# An antibody Fv against Darcynin 1

The binder covers a patch of Darcynin 1, from Pseudomonadota, where a helix runs through a loop into a strand, with a second helix alongside. All structures and binding outcomes here are computed predictions, and none comes from an assay.

Target sequence: MTAAKPPVFTLFMLLRSQPAWLALSRAERGAYVAAEVSPILARWPQVGLRFYDAEAFSGRCTDLMVFETADLQAYAFLIDALRDTAFLGRPYFEVLEIIPALEDGYKACEAAA

Starting design: VH: EVQLVESGGGLVQPGGSLRLSCAASEFKLSEYNMSWVRQAPGKGLEWVSVILYFGVPSYADSVKGRFTISRDSSKNTLYLQMNSLRAEDTAVYYCARLNESPSLAYWGQGTLVTVSS VL: DIQMTQPPSPLFASVGDRVTITCRASQSILNYLAWYQQKPGKAPKLLIYKASTLQSGVPSRFSGSGSETEFTLTISSLQPDDFATYYCQQTFDGSTTFGQGTKVEIK

Here is the predicted structure of the unmutated complex.
């Protein structure tokens, strides 16, 4: 069945930066991301990403990674790969929660009824 | 209609440099993942580089450290800076826009790069 | 890197034939496979993505099947416009390699 496109999910990953990350210089952080994180992100380009600083606004989390994709299998592979790196494995960032969501999901539900 | 037009190809000596451009029309280049793919004369397709819409680049092992993919959103143009060129870099270079699955759904017509003494 | 293997070129066929082109991956790539058609002097054209999904505007005589390591592009009734070279591409990881191509030539 190829008639309908799969829904696009938005996945909000709430992060807390860890002392190991904070101890790195800005240059060291950039080099680490380029060497270890960026290749993983590029491996599954169907998974969109936006990164947000939240420290000024949230007492709960320091950062947000917001993923967008219709391909949750690719999302799962990407997360699995990140957990094998120091980014999430050491960790440099603790994952507090991942909140999956659909933009205006009630409108799609009304159309399907 | 989506259009991609490559330019900047030509004859260059080994060790030289060249910058390719890919002008995009009918879409905002900064909203899509973009790739360079090359094809040596009489040979198959070889992926060269991708830049994700949020700015993350990746490169084939054969070009890492020598080639740099970039873009200029104000000019809606994708670039490939090619340094330390070798004879084996001789190819037609295509720019392409990825779809969400991720496949190369739209291609330019290509620009020829010849690396020869 | 994931190696993608296609049968040797050329593959000879006549108009009206059912043509099957195979592609083998050196490891499982699930269904992350695309097929492209290329005619001499032209850019490649996407035919199939995710192993079996037909790209918009591509004639329905083209179909794709397979998963894991073995994939097939089928042309149900070959037309004159279908004499071309066909490439498979794995889209499973960032190395994103192509097969060497299979040229379909007139018998």
């Amino acid at each position: 069945m190829t008639a309908a496109k799969p829904p696009v999910f938005t996945l909000f990953m709430l992060l807390r930066s860890q002392p190991a990350w904070l101890a790195l210089s800005r240059a060291e952080r950039g080099a680490y991301v380029a060497a270890e994180v960026s290749p993983i992100l590029a491996r599954w380009p169907q998974v969109g990403l936006r990164f947000y600083d939240a420290e000024a606004f949230s007492g709960r989390c320091t950062d947000l990674m917001v993923f967008e994709t219709a391909d949750l299998q690719a999302y799962a592979f990407l997360i699995d790969a990140l957990r094998d790196t120091a980014f999430l494995g050491r960790p440099y960032f603790e994952v507090l929660e991942i909140i999956p969501a659909l933009e205006d999901g009630y409108k799609a539900c009304e159309a399907a009824a | 209609e989506v259009q991609l037009v490559e330019s900047g190809g030509g004859l260059v000596q080994p060790g030289g440099s060249l910058r390719l451009s890919c002008a995009a029309s009918e879409f905002k280049l900064s909203e899509y993942n973009m790739s360079w793919v090359r094809q040596a004369p009489g040979k198959g397709l070889e992926w060269v580089s991708v830049i994700l819409y949020f700015g993350v680049p990746s490169y084939a092992d054969s070009v890492k450290g020598r080639f740099t993919i970039s873009r200029d959103s104000s000019k809606n143009t994708l670039y490939l800076q090619m340094n330390s060129l070798r004879a084996e870099d001789t190819a037609v270079y295509y720019c392409a826009r990825l779809n969400e699955s991720p496949s190369l759904a739209y291609w330019g017509q290509g620009t020829l790069v010849t690396v020869s003494s | 890197d994931i190696q993608m293997t296609q049968p040797p070129s050329p593959l000879f066929a006549s108009v009206g034939d059912r043509v099957t082109i195979t592609c083998r991956a050196s490891q499982s790539i699930l269904n992350y496979l695309a097929w492209y058609q290329q005619k001499p002097g032209k850019a490649p054209k996407l035919l199939i993505y995710k192993a079996s999904t037909l790209q918009s505007g591509v004639p329905s005589r083209f179909s794709g099947s397979g998963s894991e390591t073995e994939f097939t592009l089928t042309i149900s009734s070959l037309q004159p416009d279908d004499f071309a070279t066909y490439y498979c591409q794995q889209t499973f990881d960032g190395s994103t390699t192509f097969g060497q191509g299979t040229k379909v030539e007139i018998k």

Binder residues are marked VH or VL, and unmarked residues belong to the target. Numbering is sequential along each chain, not by an antibody scheme.

## The helices and the rim

The first variant combines VH V56N, VL L30Q and VL Y32T. The valine rests on S38, the leucine covers Q73 and F77, and the tyrosine hydrogen-bonds to D71. Against the starting design, the predicted binding verdict is strongly unfavorable. No reliable pose emerges; the polar replacements probably sacrifice packing and reach.

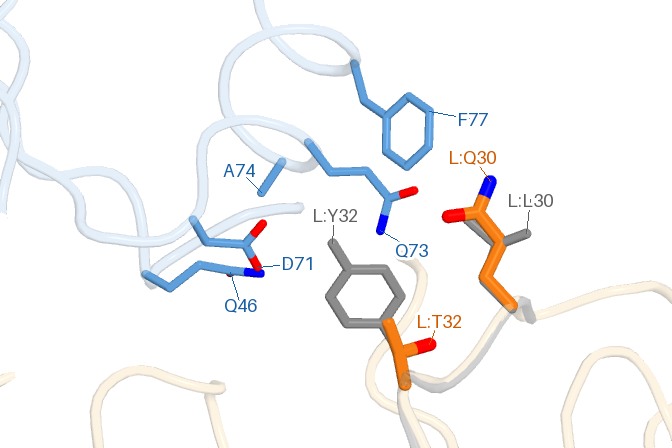
VL Y32T and VL L30Q overlaid on the earlier pose, with old side chains gray, new ones orange, and target Q46, D71, Q73, A74 and F77 blue. Each close-up shows one of several predicted models, with close polar atoms joined by dashes; the text follows the consensus of the predictions, so the two can differ.

VH S101R and VL G94A alter residues grazing Q46 and A42/R43, respectively, while VL N31K and VL K50R alter residues without steady contacts. Together they are expected to weaken binding greatly. The pose is uncertain, and the sparse original contacts do not explain the loss.

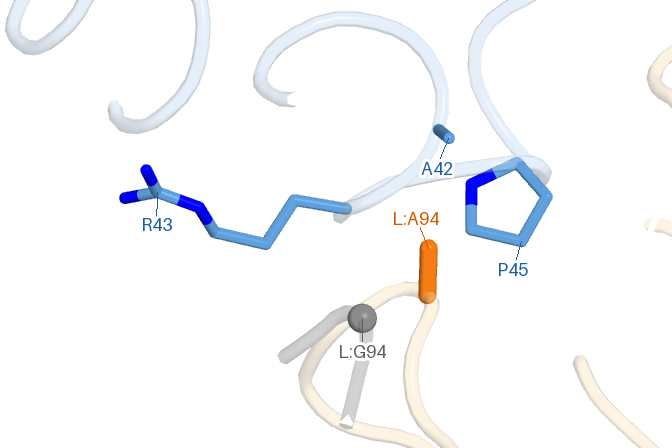
VL G94A overlaid on the earlier pose near A42, R43 and P45.

Next come VH N33D, VH V56I, VH S58P and VL D93L. In order, the old residues hydrogen-bond to the P45 backbone, lean on S38, and brush A42 and R43. The change seems to hurt predicted binding badly. No dependable pose results, perhaps because aspartate cannot donate a hydrogen bond as asparagine can.

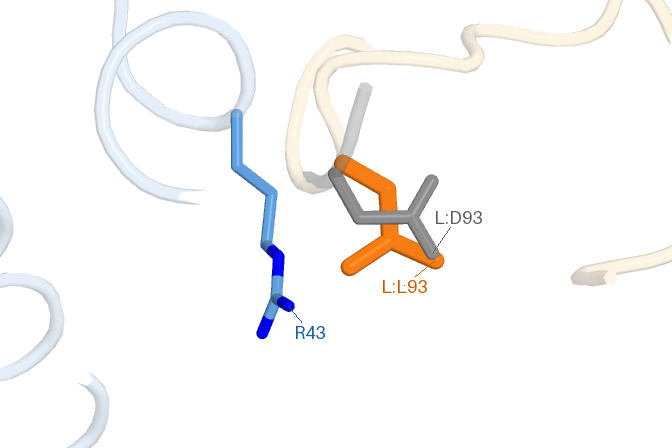
VL D93L overlaid on the earlier pose beside R43.

## The strand and the P45 loop

VH F54Y adds a hydroxyl to the ring covering L41, G48 and L49, VH E100L removes a salt bridge to K5, and VL N31D changes a noncontacting residue. The predicted effect on binding is an improvement, and this variant becomes the current lead. The tyrosine covers G48 and L49, the leucine skims Q46, and the aspartate has no steady partner. The salt bridge appears dispensable, though no single substitution can take credit.

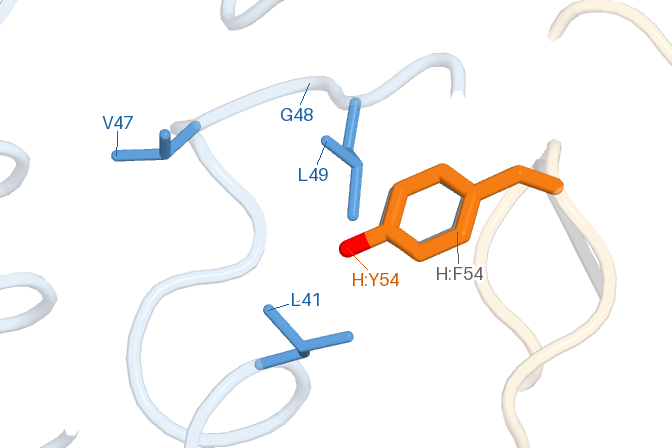
VH F54Y beside L41, V47, G48 and L49.

VH N33S, VH Y53V and VL F92Y replace residues that hydrogen-bond with P45, L49 and W44, respectively, and VH V56R replaces the valine on S38. In this mutant, modelled binding is sharply diminished. Its placement is unresolved; valine cannot reproduce tyrosine's side-chain hydrogen bonding, and arginine may crowd the helix.

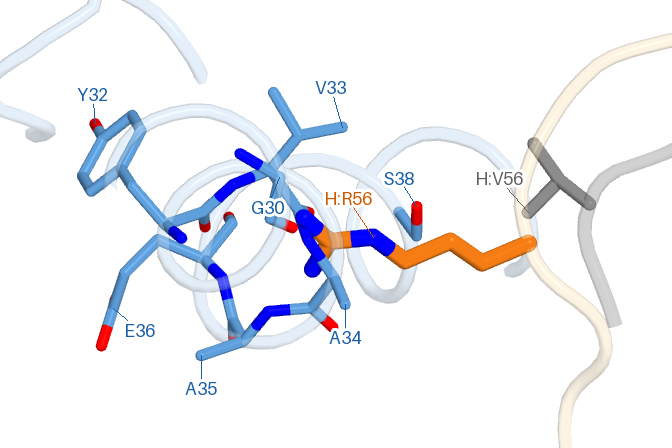
VH V56R overlaid on the earlier pose near target V33, A34, A35 and S38.

VH L98Y and VH P102R enlarge residues lying against P45. They come with VL Y32S, where tyrosine now bonds to D71 and Q73, and VL F92L, where the backbone bonds to W44. The computed verdict is strongly unfavorable. No trustworthy pose remains, plausibly because there is little room around P45.

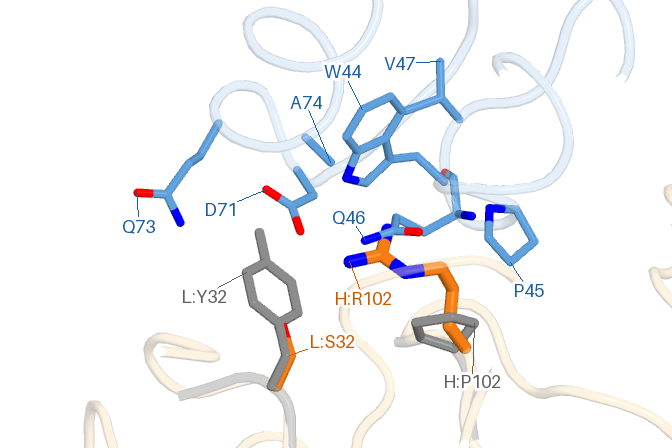
VH P102R and VL Y32S overlaid on the earlier pose near P45, Q46, D71 and Q73.

## The helix faces at F77 and A42

VL L30Y alone replaces the leucine on Q73 and F77. It is expected to leave binding about as is, and is not kept. Tyrosine retains F77 but loses Q73, suggesting that a ring fits here without a net gain.

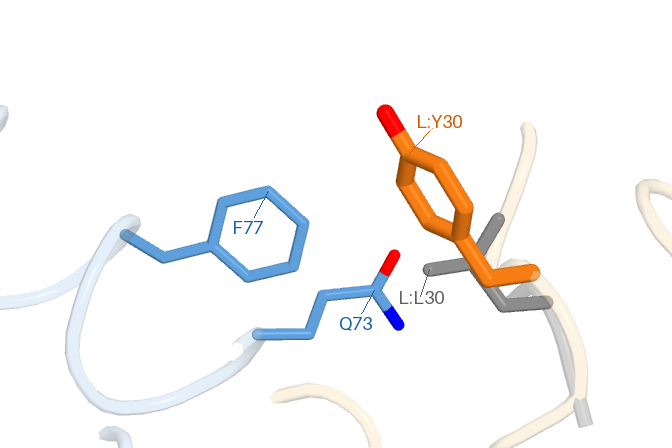
VL L30Y beside Q73 and F77.

VH S58A removes the hydroxyl from a serine grazing A42. The change seems to do little to predicted binding, so the current lead stands. Alanine makes the same glancing contact, which suggests the hydroxyl contributes little.

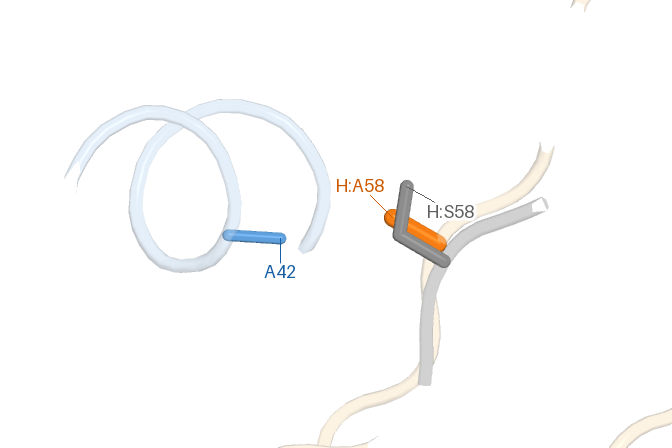
VH S58A beside A42.

## CDR-H2 and CDR-L3

VH L52R and VH Y54W replace residues covering L41/P45 and G48/L49. They come with VL Y32W, at the partner of D71 and Q73, and VL G94N, at a glycine now bonded backbone to backbone with R43. Judged against the current lead, the predicted effect is a large reduction in binding. The pose is unreliable; every replacement is larger, so crowding is plausible.

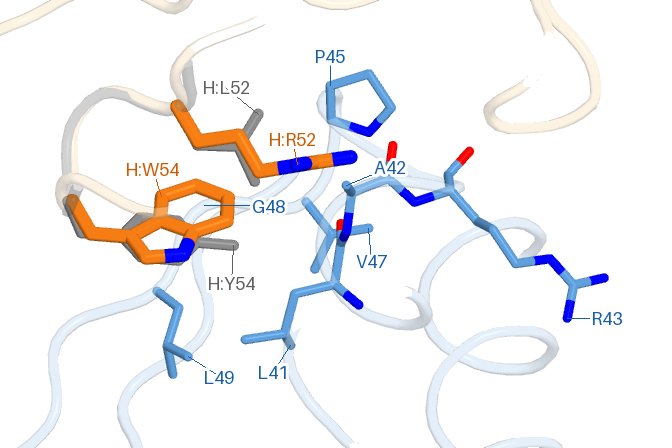
VH Y54W and VH L52R overlaid on the earlier pose near L41, P45, G48 and L49.

VH L52Y, VH Y53F and VH Y54R rewrite the stretch covering L41, P45, G48 and L49, while VL D93Y replaces a light contact with R43. This mutant's predicted binding is greatly diminished. It has no clear pose, and losing the VH Y53 hydroxyl may cost the bond to the L49 backbone.

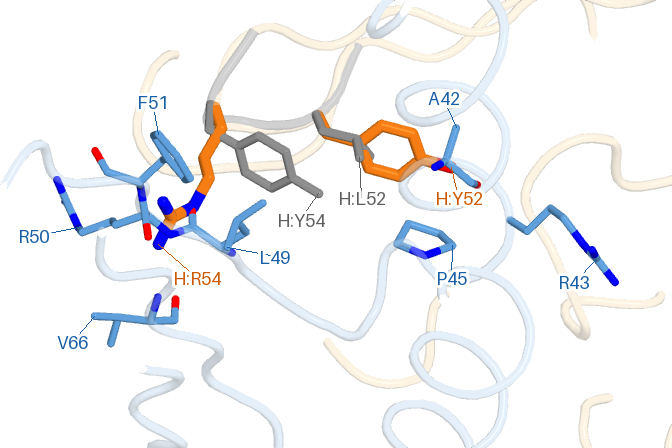
VH Y54R and VH L52Y overlaid on the earlier pose near A42, P45, L49 and R50.

VH Y53W, VH L98A and VL G94E change the partners of G48/L49, P45 and the R43 backbone, respectively. The modelled verdict is heavily unfavorable. The new contacts cannot be assigned, but alanine may leave P45 poorly covered, and the VL loop may need glycine's flexibility.

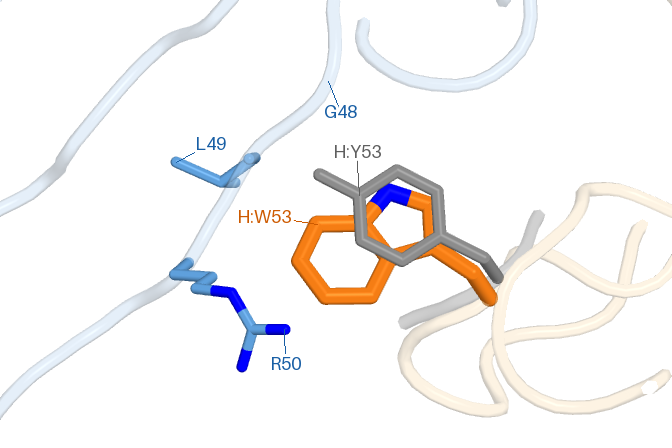
VH Y53W overlaid on the earlier pose near G48, L49 and R50.

VH Y54R and VH V56I alter the packing on G48/L49 and S38, while VH L100H and VL D93W alter faint contacts with Q46 and R43. The set is expected to weaken binding severely. No convincing pose emerges; arginine may be a poor substitute for a ring lying over the strand.

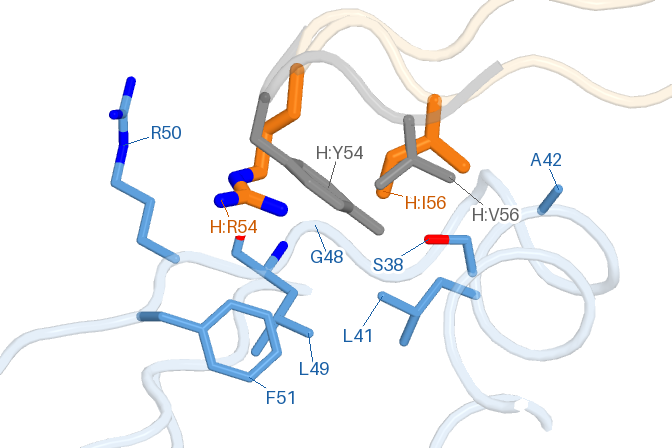
VH Y54R and VH V56I near S38, L41, G48, L49 and R50.

## CDR-H3, CDR-L1 and their neighbors

VH P102A alone replaces the proline resting on P45 and Q46. The change seems to help predicted binding and joins the current lead. Alanine keeps those contacts, and VH Y54 gains packing on L41. A smaller, less constrained residue may let the Fv settle more closely.

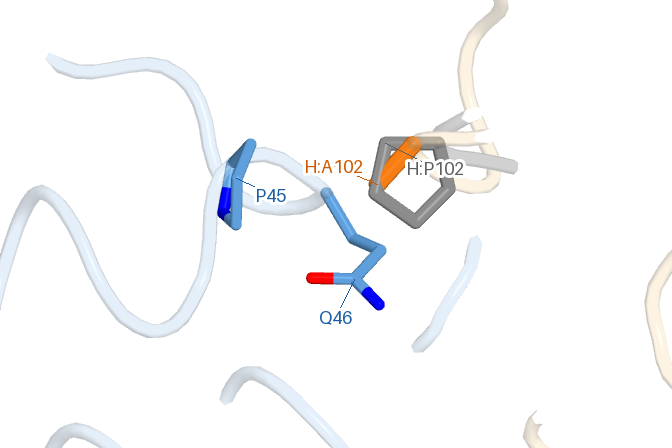
VH P102A beside P45 and Q46.

VH N33S, VH S101W and VL Y32F replace residues that, respectively, bond to the P45 backbone, skim Q46, and bond to D71 and Q73. The computed effect is a large reduction in binding. Tryptophan covers P6, A70 and D71, phenylalanine meets Q73, A74 and F77, and VH L100 reaches A70, but serine has no steady contact. The added packing apparently cannot repay the lost hydrogen bonds.

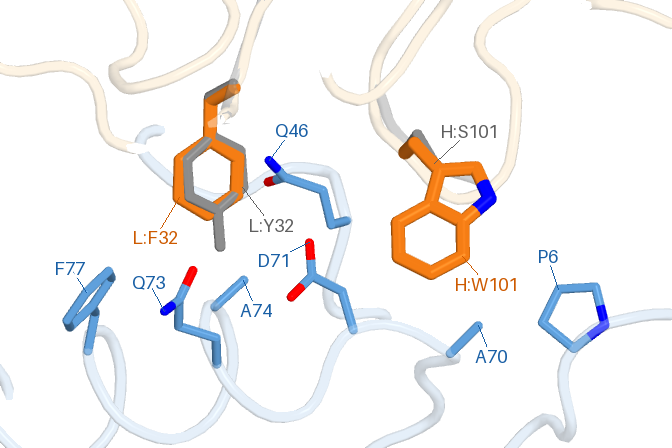
VL Y32F and VH S101W near P6, A70, D71, Q73, A74 and F77.

VL L30F replaces the leucine on F77, VH P57I replaces a proline brushing A42, and VH L29V and VL S95R change noncontacting residues. This mutant's predicted binding is enhanced, and all four enter the current lead. Of the new residues, only phenylalanine makes steady contact, still with F77. Elsewhere VH V56 gains L41 and A42, and VL F92 regains F77, so the benefit may be partly indirect.

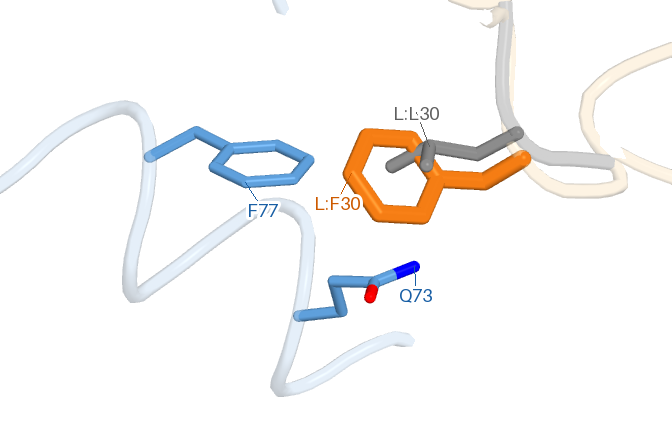
VL L30F beside Q73 and F77.

VH Y53D and VH L98Y change the partners of G48/L49 and P45, while VH S58P and VH S101P replace serines grazing A42 and Q46. The predicted verdict is strongly unfavorable. The pose is undetermined; aspartate probably gives up strand contacts, and the prolines may distort their loops.

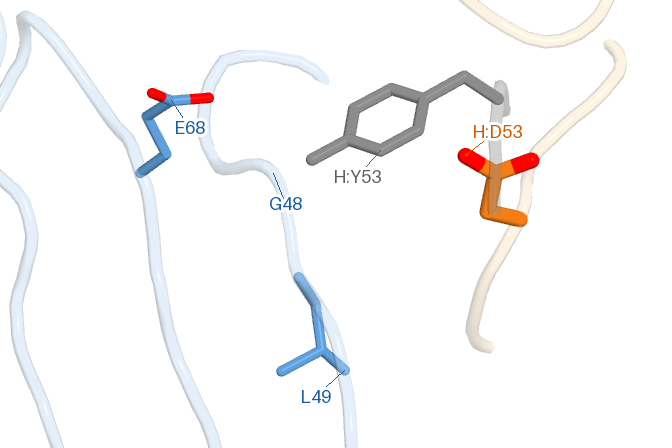
VH Y53D overlaid on the earlier pose near G48, L49 and E68.

VH N33I and VL T91N replace hydrogen-bond partners of P45 and Q46, VL F30I removes the ring on F77, and VL K50H replaces a lysine now salt-bridged to D71. They are expected to weaken binding greatly. No reliable pose results, possibly because isoleucine's side chain cannot bond to P45 and histidine is shorter than lysine and mostly uncharged.

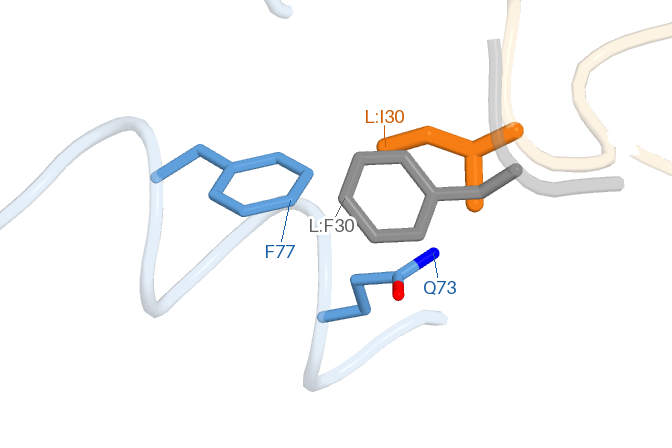
VL F30I overlaid on the earlier pose beside Q73 and F77.

## The whole interface

The best design carries VH L29V, VH F54Y, VH P57I, VH E100L, VH P102A, VL L30F, VL N31D and VL S95R. It is predicted to bind far better than the start, with a confidently modelled interface.

Final design: VH: EVQLVESGGGLVQPGGSLRLSCAASEFKVSEYNMSWVRQAPGKGLEWVSVILYYGVISYADSVKGRFTISRDSSKNTLYLQMNSLRAEDTAVYYCARLNLSASLAYWGQGTLVTVSS VL: DIQMTQPPSPLFASVGDRVTITCRASQSIFDYLAWYQQKPGKAPKLLIYKASTLQSGVPSRFSGSGSETEFTLTISSLQPDDFATYYCQQTFDGRTTFGQGTKVEIK

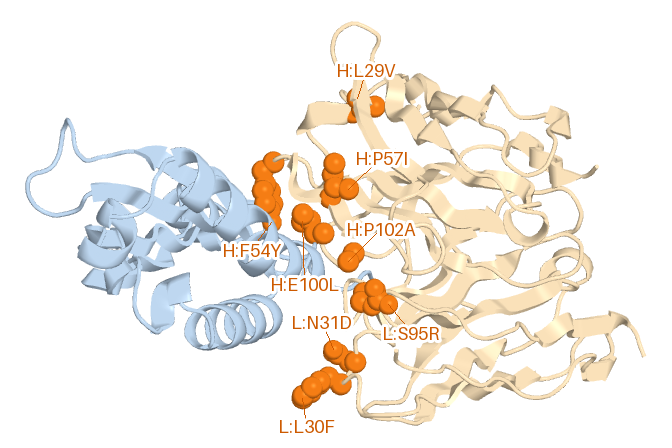
The final complex, with the target pale blue, the binder pale orange, and side chains that differ from the start as orange spheres.

The predictions favor modest nonpolar side chains around P45, namely VH L52, VH L98 and VH A102; that alanine is the only gain isolated by a single substitution. They favor the rings of VH Y53 and VH Y54 along the strand, compact VH V56 on the adjoining helix, and hydrophobic VL F30 and VL F92 against F77.

The favored polar contacts run from VH N33 and VH Y53 to the target backbone, from VL Y32 to D71, Q73 and A74, and from VL K50 to D71. The backbone of VL T91, VL F92 and VL G94 holds Q46, W44 and R43.

The predictions disfavor trading these hydrogen bonds for bulk, crowding P45, or putting charges on the CDR-H2 packing face. Those cautions come from combined substitutions, so the cost of each one alone remains uncertain.